Designing a minibinder against a Streptomyces nuclear transport factor 2 family protein

How does a small protein hold on to a surface where greasy side chains, acids and exposed backbone lie side by side? Covering the nonpolar groups tends to pay, but every polar group that loses its water needs a new partner. That was the problem at this site on a nuclear transport factor 2 family protein from Streptomyces. All structures and binding effects here were computed, and only experiments could confirm them.

The target sequence: MKPTHEDTVEIARVLALWGHIMDDRELGRLGEVLTEDAEWDGSVFGFEPVVGLESIASVLGADGHASAHHTTNIVVSEGPGDEARVRSKALGVVDGGTVVSVAYADDLRRTADGWRISKRVIQVK

The starting minibinder, 94 residues long: ALYFILSEESFEKLIEALIESKEVTLKDIRRPSEDQIIIEFEYEGYILRFNVNFAFGQAWTRVESENLDVAKELIERTLKELGIDVPILQSSKN

This is the structural model for those sequences.
């Protein structure tokens, strides 16, 4: 799918909303940014991919997560079928004020209710 | 395998409790890098291998064992005794 400018704006909103959901610990809202069958891939940290909203919420609900999540460097490109490919970075603030940076390689799917992340791959850069 | 994420503080408490346990024998500790630790325990005749990656101020913990039910029982009981509530995911693969 080739994203329009309107699609690009909505995708950026979804990625920003992820940060707010994480910071506010409103993990019951993950369905607003993820598909029900979403895959979250933390294999860079030794995990097998986690599939589904409930399992992803369990992993993201762990203590000690970053106190702030800022999505940056969003690049939206054409993806297969009803999906778009998205690259982004996230800056997180962890205990003691240390800033951490990760990269995401995402697939987003256009659903009847808007854009949702169908796959998120964590990368270390 | 078993998968769970702990704060660094909670991870340290879990490992300390296992090291001090009379039911558990520490067999090996290795540090492949500054962000990784591998710890092996023996419990009830089974090896529990903790493969841990530190990221985002958290310990991303994978536990491998020939008997995941025994490993899960020990870990859940120990976490409960420490007052730590964390979901433990289990993969269909070891």
């Amino acid at each position: 799918m080739k994203p329009t400018h309107e699609d690009t704006v909505e995708i950026a909103r979804v990625l920003a909303l992820w940060g707010h959901i994480m910071d506010d610990r409103e993990l019951g809202r993950l369905g607003e940014v993820l598909t029900e069958d979403a895959e979250w891939d933390g294999s860079v940290f030794g995990f097998e991919p986690v599939v589904g909203l409930e399992s992803i919420a369990s992993v993201l609900g762990a203590d000690g997560h970053a106190s702030a999540h800022h999505t940056t460097n969003i690049v939206v490109s054409e993806g297969p079928g009803d999906e778009a490919r998205v690259r982004s970075k996230a800056l997180g603030v962890v205990d003691g004020g240390t800033v951490v940076s990760v990269a995401y390689a995402d697939d987003l799917r256009r659903t009847a209710d808007g854009w949702r992340i169908s796959k998120r791959v964590i990368q270390v850069k | 395998a078993l998968y769970f994420i702990l704060s660094e503080e909670s991870f340290e408490k879990l490992i300390e409790a296992l090291i001090e346990s009379k039911e558990v024998t520490l067999k090996d500790i290795r540090r492949p890098s500054e962000d990784q630790i591998i710890i092996e325990f023996e419990y009830e005749g089974y090896i529990l291998r903790f493969n841990v990656n530190f990221a985002f101020g958290q310990a991303w913990t994978r536990v491998e064992s020939e008997n995941l039910d025994v490993a899960k029982e020990l870990i859940e009981r120990t976490l409960k005794e420490l007052g730590i509530d964390v979901p433990i995911l289990q993969s269909s693969k070891n």

The first trial, Ala55→Ile in the binder's fourth strand, gave a poorer predicted binder than the start, which served as the baseline. Alanine had rested against target Phe45, whereas isoleucine yielded no reliable model of the complex. A larger, branched side chain may not have fitted.

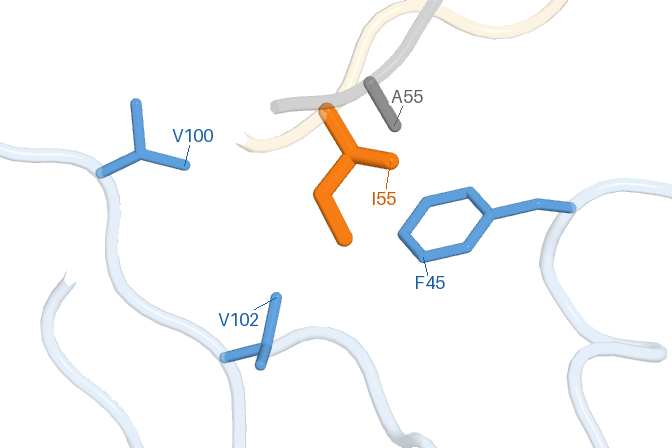
Ala55→Ile near target Phe45, Val100 and Val102, with the old side chain gray, the new one orange and target residues blue. Here and below, any dashes link polar atoms that lie close in one sampled model; the text follows the consensus of the predictions, so the two can differ.

Asn53→Leu, on the same strand, was disfavored by the calculation. Asparagine had both touched target Phe45 and hydrogen-bonded to its backbone. Leucine's side chain cannot form that bond, a plausible cost, although the new complex was too uncertain to inspect.

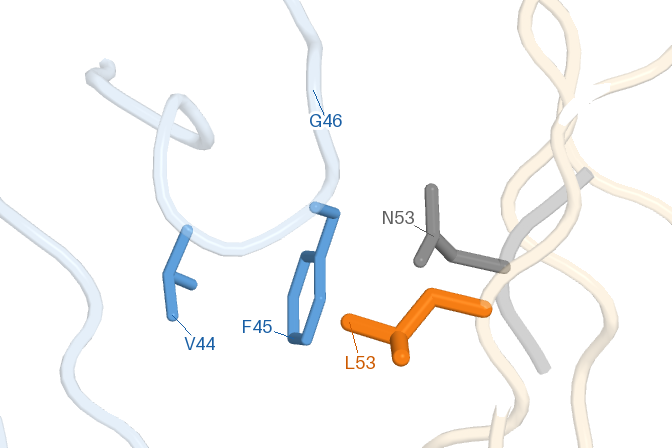
Asn53→Leu beside target Val44, Phe45 and Gly46.

With Leu89→Lys, in the sixth strand, predicted affinity decreased. Leucine had lain against target Val50 and Val59, and the lysine variant could not be placed with confidence. Those valines presumably offered a charged group nothing in return for lost water.

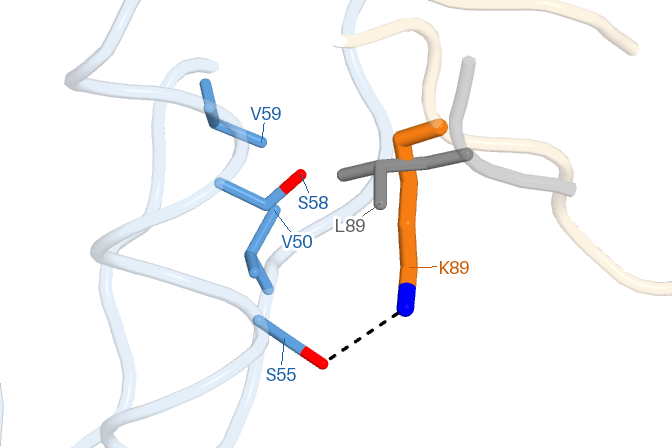
Leu89→Lys with target Val50, Ser55, Ser58 and Val59.

Tyr3→Arg, in the first strand, scored below the baseline. Tyrosine had leaned on target Phe47 and Glu48. Arginine might in principle pair with the glutamate, but no dependable binding arrangement emerged, perhaps because it covered the phenylalanine poorly.

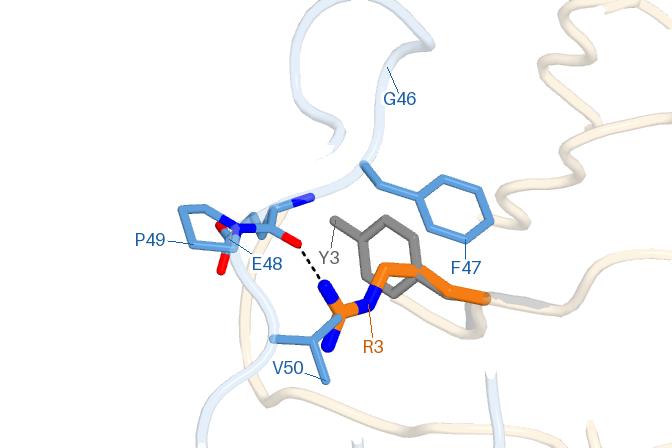
Tyr3→Arg along the target loop from Gly46 to Val50.

Leu89→Tyr left predicted affinity about unchanged. The ring kept leucine's contacts with target Val50 and Val59 and reached Ser55, while binder Ser10, Gln58 and Pro87 gained contacts elsewhere. These additions brought no clear benefit, and the starting design remained the baseline.

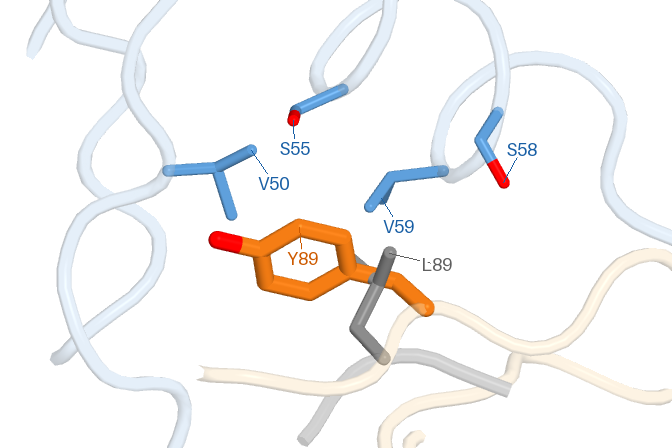
Leu89→Tyr with target Val50, Ser55, Ser58 and Val59.

Phe4→Gln, in the first strand, produced a far better predicted binder and became the baseline. Neither residue did more than graze target Phe47. The differences lay elsewhere: target Asp63 gained hydrogen bonds from the binder's Ser7 backbone and Ser10, plus a contact with binder Val86, while binder Ser91 lost its bond to target Glu48. The benefit was probably indirect, perhaps a change in how the strand settled against the target.

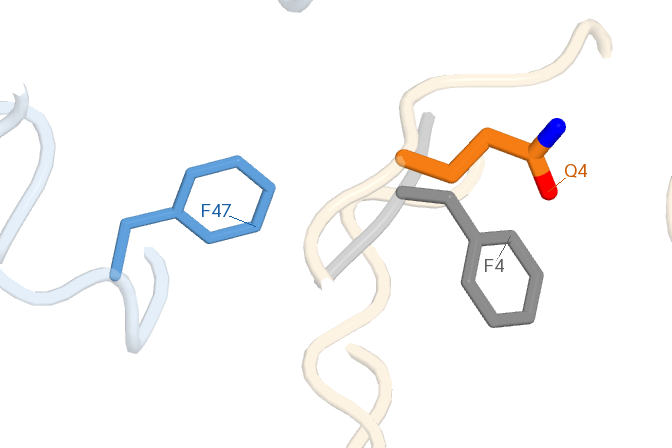
Phe4→Gln near target Phe47.

On this Gln4 background, Leu6→Phe was expected to be a weaker binder. Both side chains only brushed target Asp63. Although binder Leu89 gained a contact with target Ser58, binder Ile5 and Pro87 parted from target Ala62 and Gly61, respectively, and binder Gln58 lost its hydrogen bond to the Asp63 backbone. The bulkier ring may have displaced its neighbors.

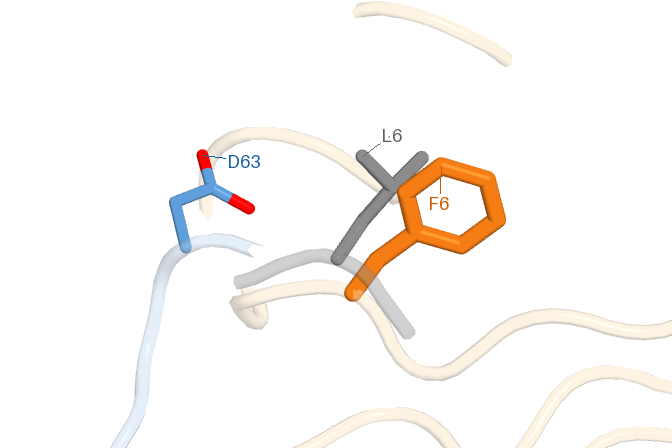
Leu6→Phe near target Asp63.

Tyr3→Val sharply decreased predicted affinity. Valine still touched target Phe47 but lost the packing and hydrogen bond that the baseline tyrosine made with Glu48. Binder Ser91 picked up that glutamate, yet the backbone pairing of binder Ser7 with target Asp63 broke, and binder Pro87 left target Ser58 and Gly61. Valine was possibly too short to keep the strand seated.

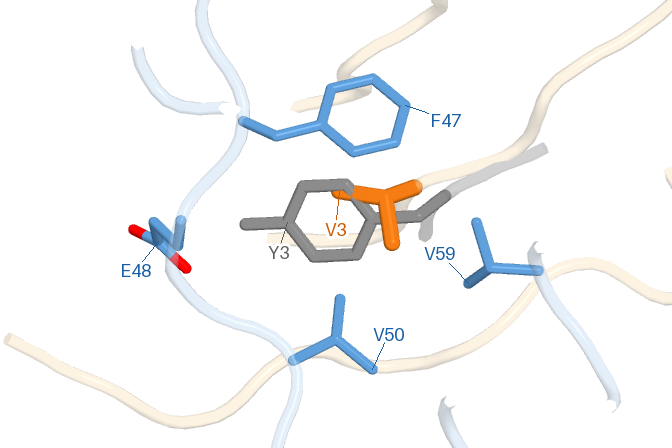
Tyr3→Val with target Phe47, Glu48, Val50 and Val59.

Tyr3→Phe scored below the baseline. The ring still lay against target Phe47 and Glu48, but without the hydroxyl it made no hydrogen bond to Glu48, which bonded to binder Ser91 instead. This suggested that an aromatic ring here did better with a polar tip.

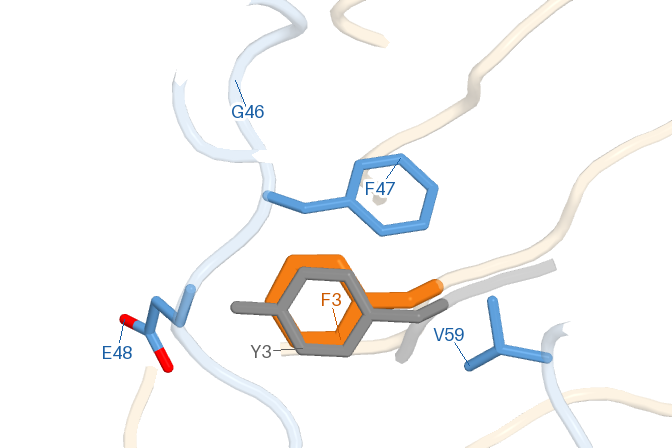
Tyr3→Phe with target Gly46, Phe47, Glu48 and Val59.

Val86→Ala, in a binder loop, made a poorer predicted binder. Valine had pressed against target Asp63, while alanine made no lasting contact, and binder Gln58 lost its bond to the Asp63 backbone. Valine's bulk may have helped hold that target loop in place.

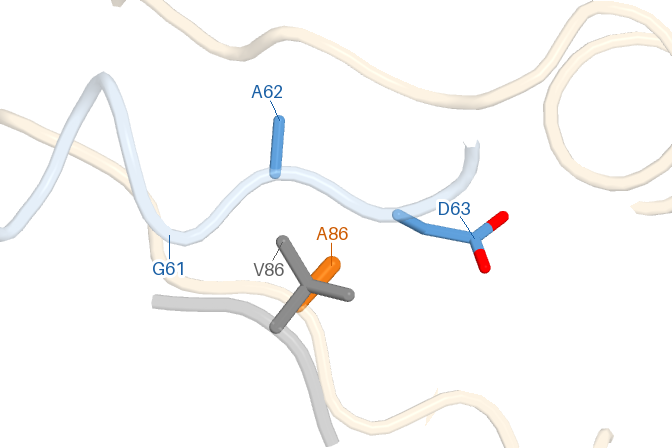
Val86→Ala beside target Gly61, Ala62 and Asp63.

The calculation disfavored Asn53→Asp. Contact with target Phe45 survived, but the hydrogen bond to its backbone did not. Aspartate has nearly asparagine's shape without its hydrogen-bond donor, so this result and the earlier leucine both pointed to the amide, though the added charge may also have hurt.

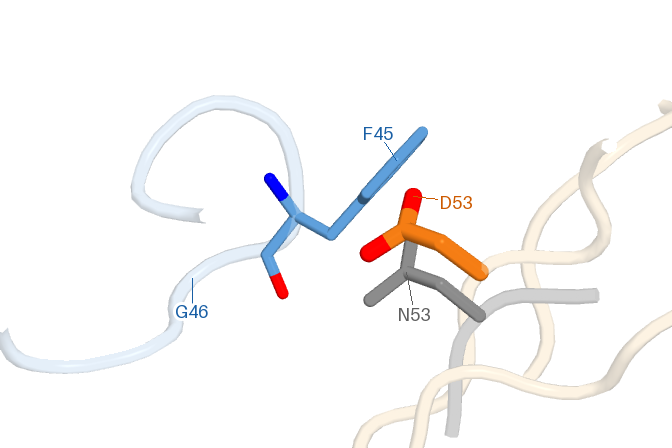
Asn53→Asp beside target Phe45 and Gly46.

Leu89→Lys, now tried with Gln4 present, scored far below the baseline. Leucine had nestled against target Val50, Ser55 and Val59, and lysine again gave no trustworthy complex. In both backgrounds, a charge seemed ill suited to this largely nonpolar patch.

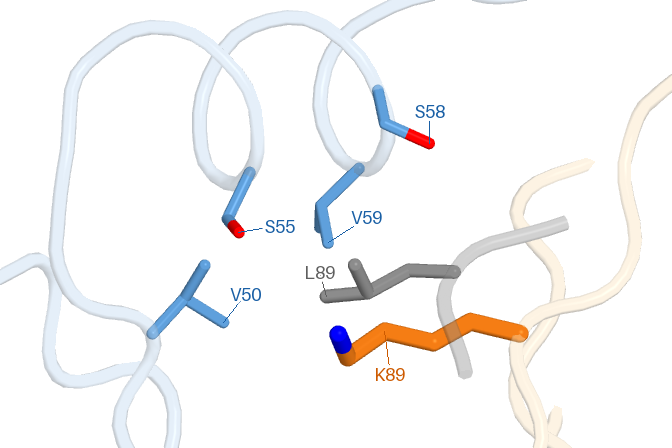
Leu89→Lys in the Gln4 design, with target Val50, Ser55, Ser58 and Val59.

Phe56→Tyr, in a binder loop, scored about level with the baseline and was not kept. Either ring covered target Phe45, Val100 and Val102, and the hydroxyl apparently added little.

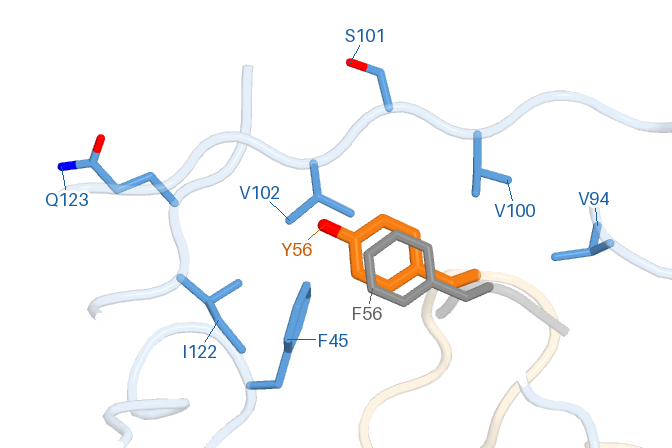
Phe56→Tyr among target residues including Phe45, Val100 and Val102.

With Tyr3→Leu, predicted affinity increased, and Leu3 joined Gln4 in the baseline. Leucine kept contact with target Phe47 and Glu48 while giving up tyrosine's hydrogen bond. Binder Arg62 traded its bond to the target Gly46 backbone for packing against Phe47 and a salt bridge with Glu48, and binder Ser91 bonded to Glu48 too. Leucine may have offered more reach than valine while leaving more room for the arginine than a ring did.

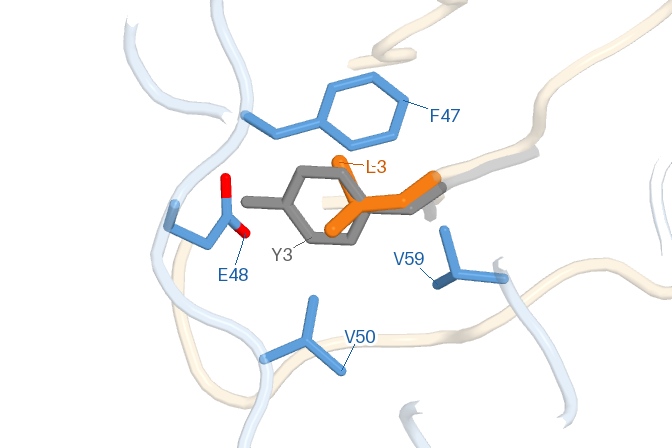
Tyr3→Leu with target Phe47, Glu48, Val50 and Val59.

Phe56→Leu made no clear difference to predicted binding, so phenylalanine stayed. Leucine touched the same target residues, Phe45, Val100 and Val102, suggesting that this patch needed nonpolar cover but not necessarily a ring.

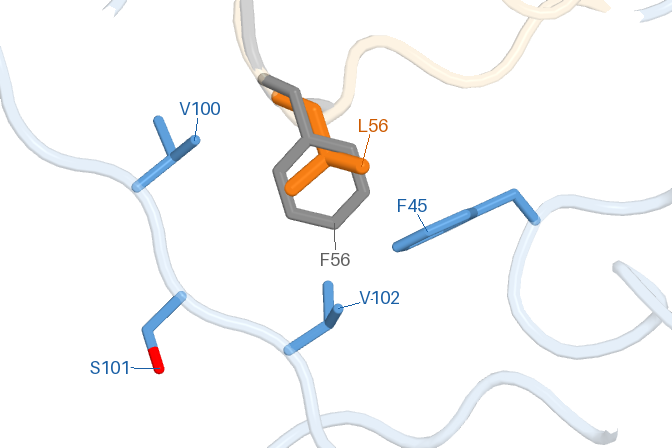
Phe56→Leu with target Phe45, Val100, Ser101 and Val102.

Ile88→Ala, in a binder loop, was expected to be a much weaker binder. Isoleucine had scarcely met target Ser58, whereas alanine bonded to it through its backbone, and binder Gln4, Ile5 and Gln90 gained contacts around target Ser58 and Val59. However, binder Ser7 and Gln58 lost their bonds to the target Asp63 backbone, and Gln58 left target Gly64. Isoleucine may have braced the binder internally, so that its removal shifted the interface.

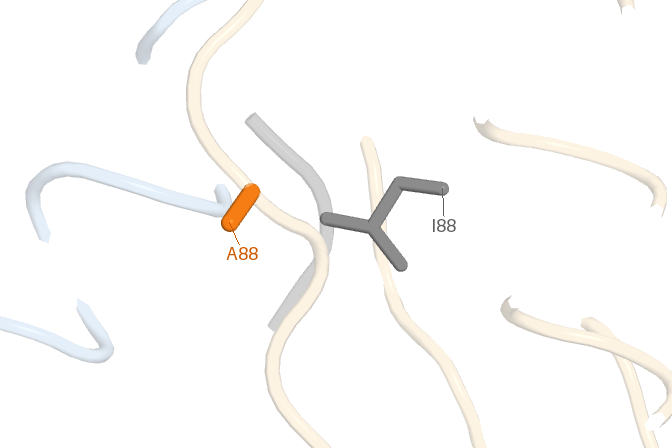
Ile88→Ala, with the old binder laid onto the new pose and no target residue close enough to draw.

Val86→Asn lowered predicted affinity. Asparagine replaced valine's packing against target Asp63 with a hydrogen bond to its backbone, but binder Ser7 and Gln58 each lost a bond to that same residue. The new amide seemingly disrupted more than it supplied.

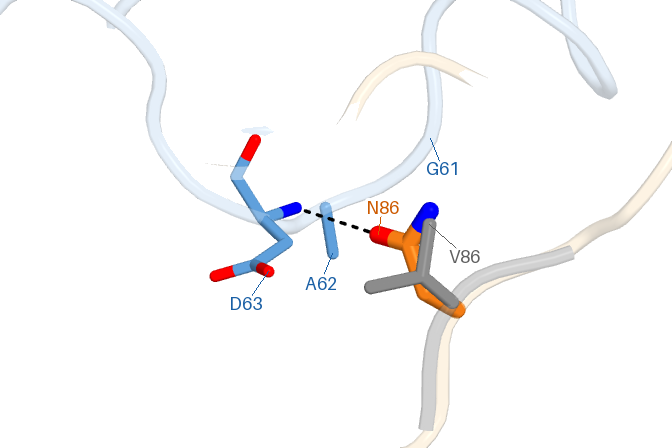
Val86→Asn beside target Gly61, Ala62 and Asp63.

The best design overall carried Tyr3→Leu + Phe4→Gln. It was a far better predicted binder than the start, with a confidently modelled interface.

Its sequence: ALLQILSEESFEKLIEALIESKEVTLKDIRRPSEDQIIIEFEYEGYILRFNVNFAFGQAWTRVESENLDVAKELIERTLKELGIDVPILQSSKN

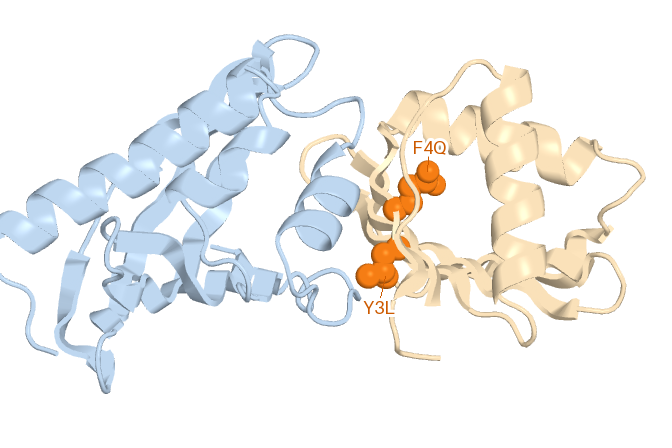
The final complex, with the target pale blue, the binder pale orange and the Tyr3→Leu + Phe4→Gln side chains as orange spheres.

What, then, did this target want? The predictions favored nonpolar cover for its hydrophobic surface: binder Leu3, Ile5 and Trp60 around target Phe47, and binder Ala55, Phe56 and Trp60 around target Phe45. Leucine did best of the residues tried at binder position 3. Position 56 accepted phenylalanine, tyrosine or leucine, and position 89 leucine or tyrosine.

They also favored well-placed polar partners: binder Asn53 for the target Phe45 backbone, binder Arg62 and Ser91 for target Glu48, and binder Ser7, Ser10 and Gln58 for target Asp63, with binder Val86 alongside. The binder's Gln4, Leu6 and Ile88 were preferred despite hardly touching the target. The calculations argued against lysine at 89, arginine, valine or phenylalanine at 3, added bulk at 55 or 6, loss of the amide at 53, and substitutions at 86 or 88 that loosened the hydrogen bonds around target Asp63.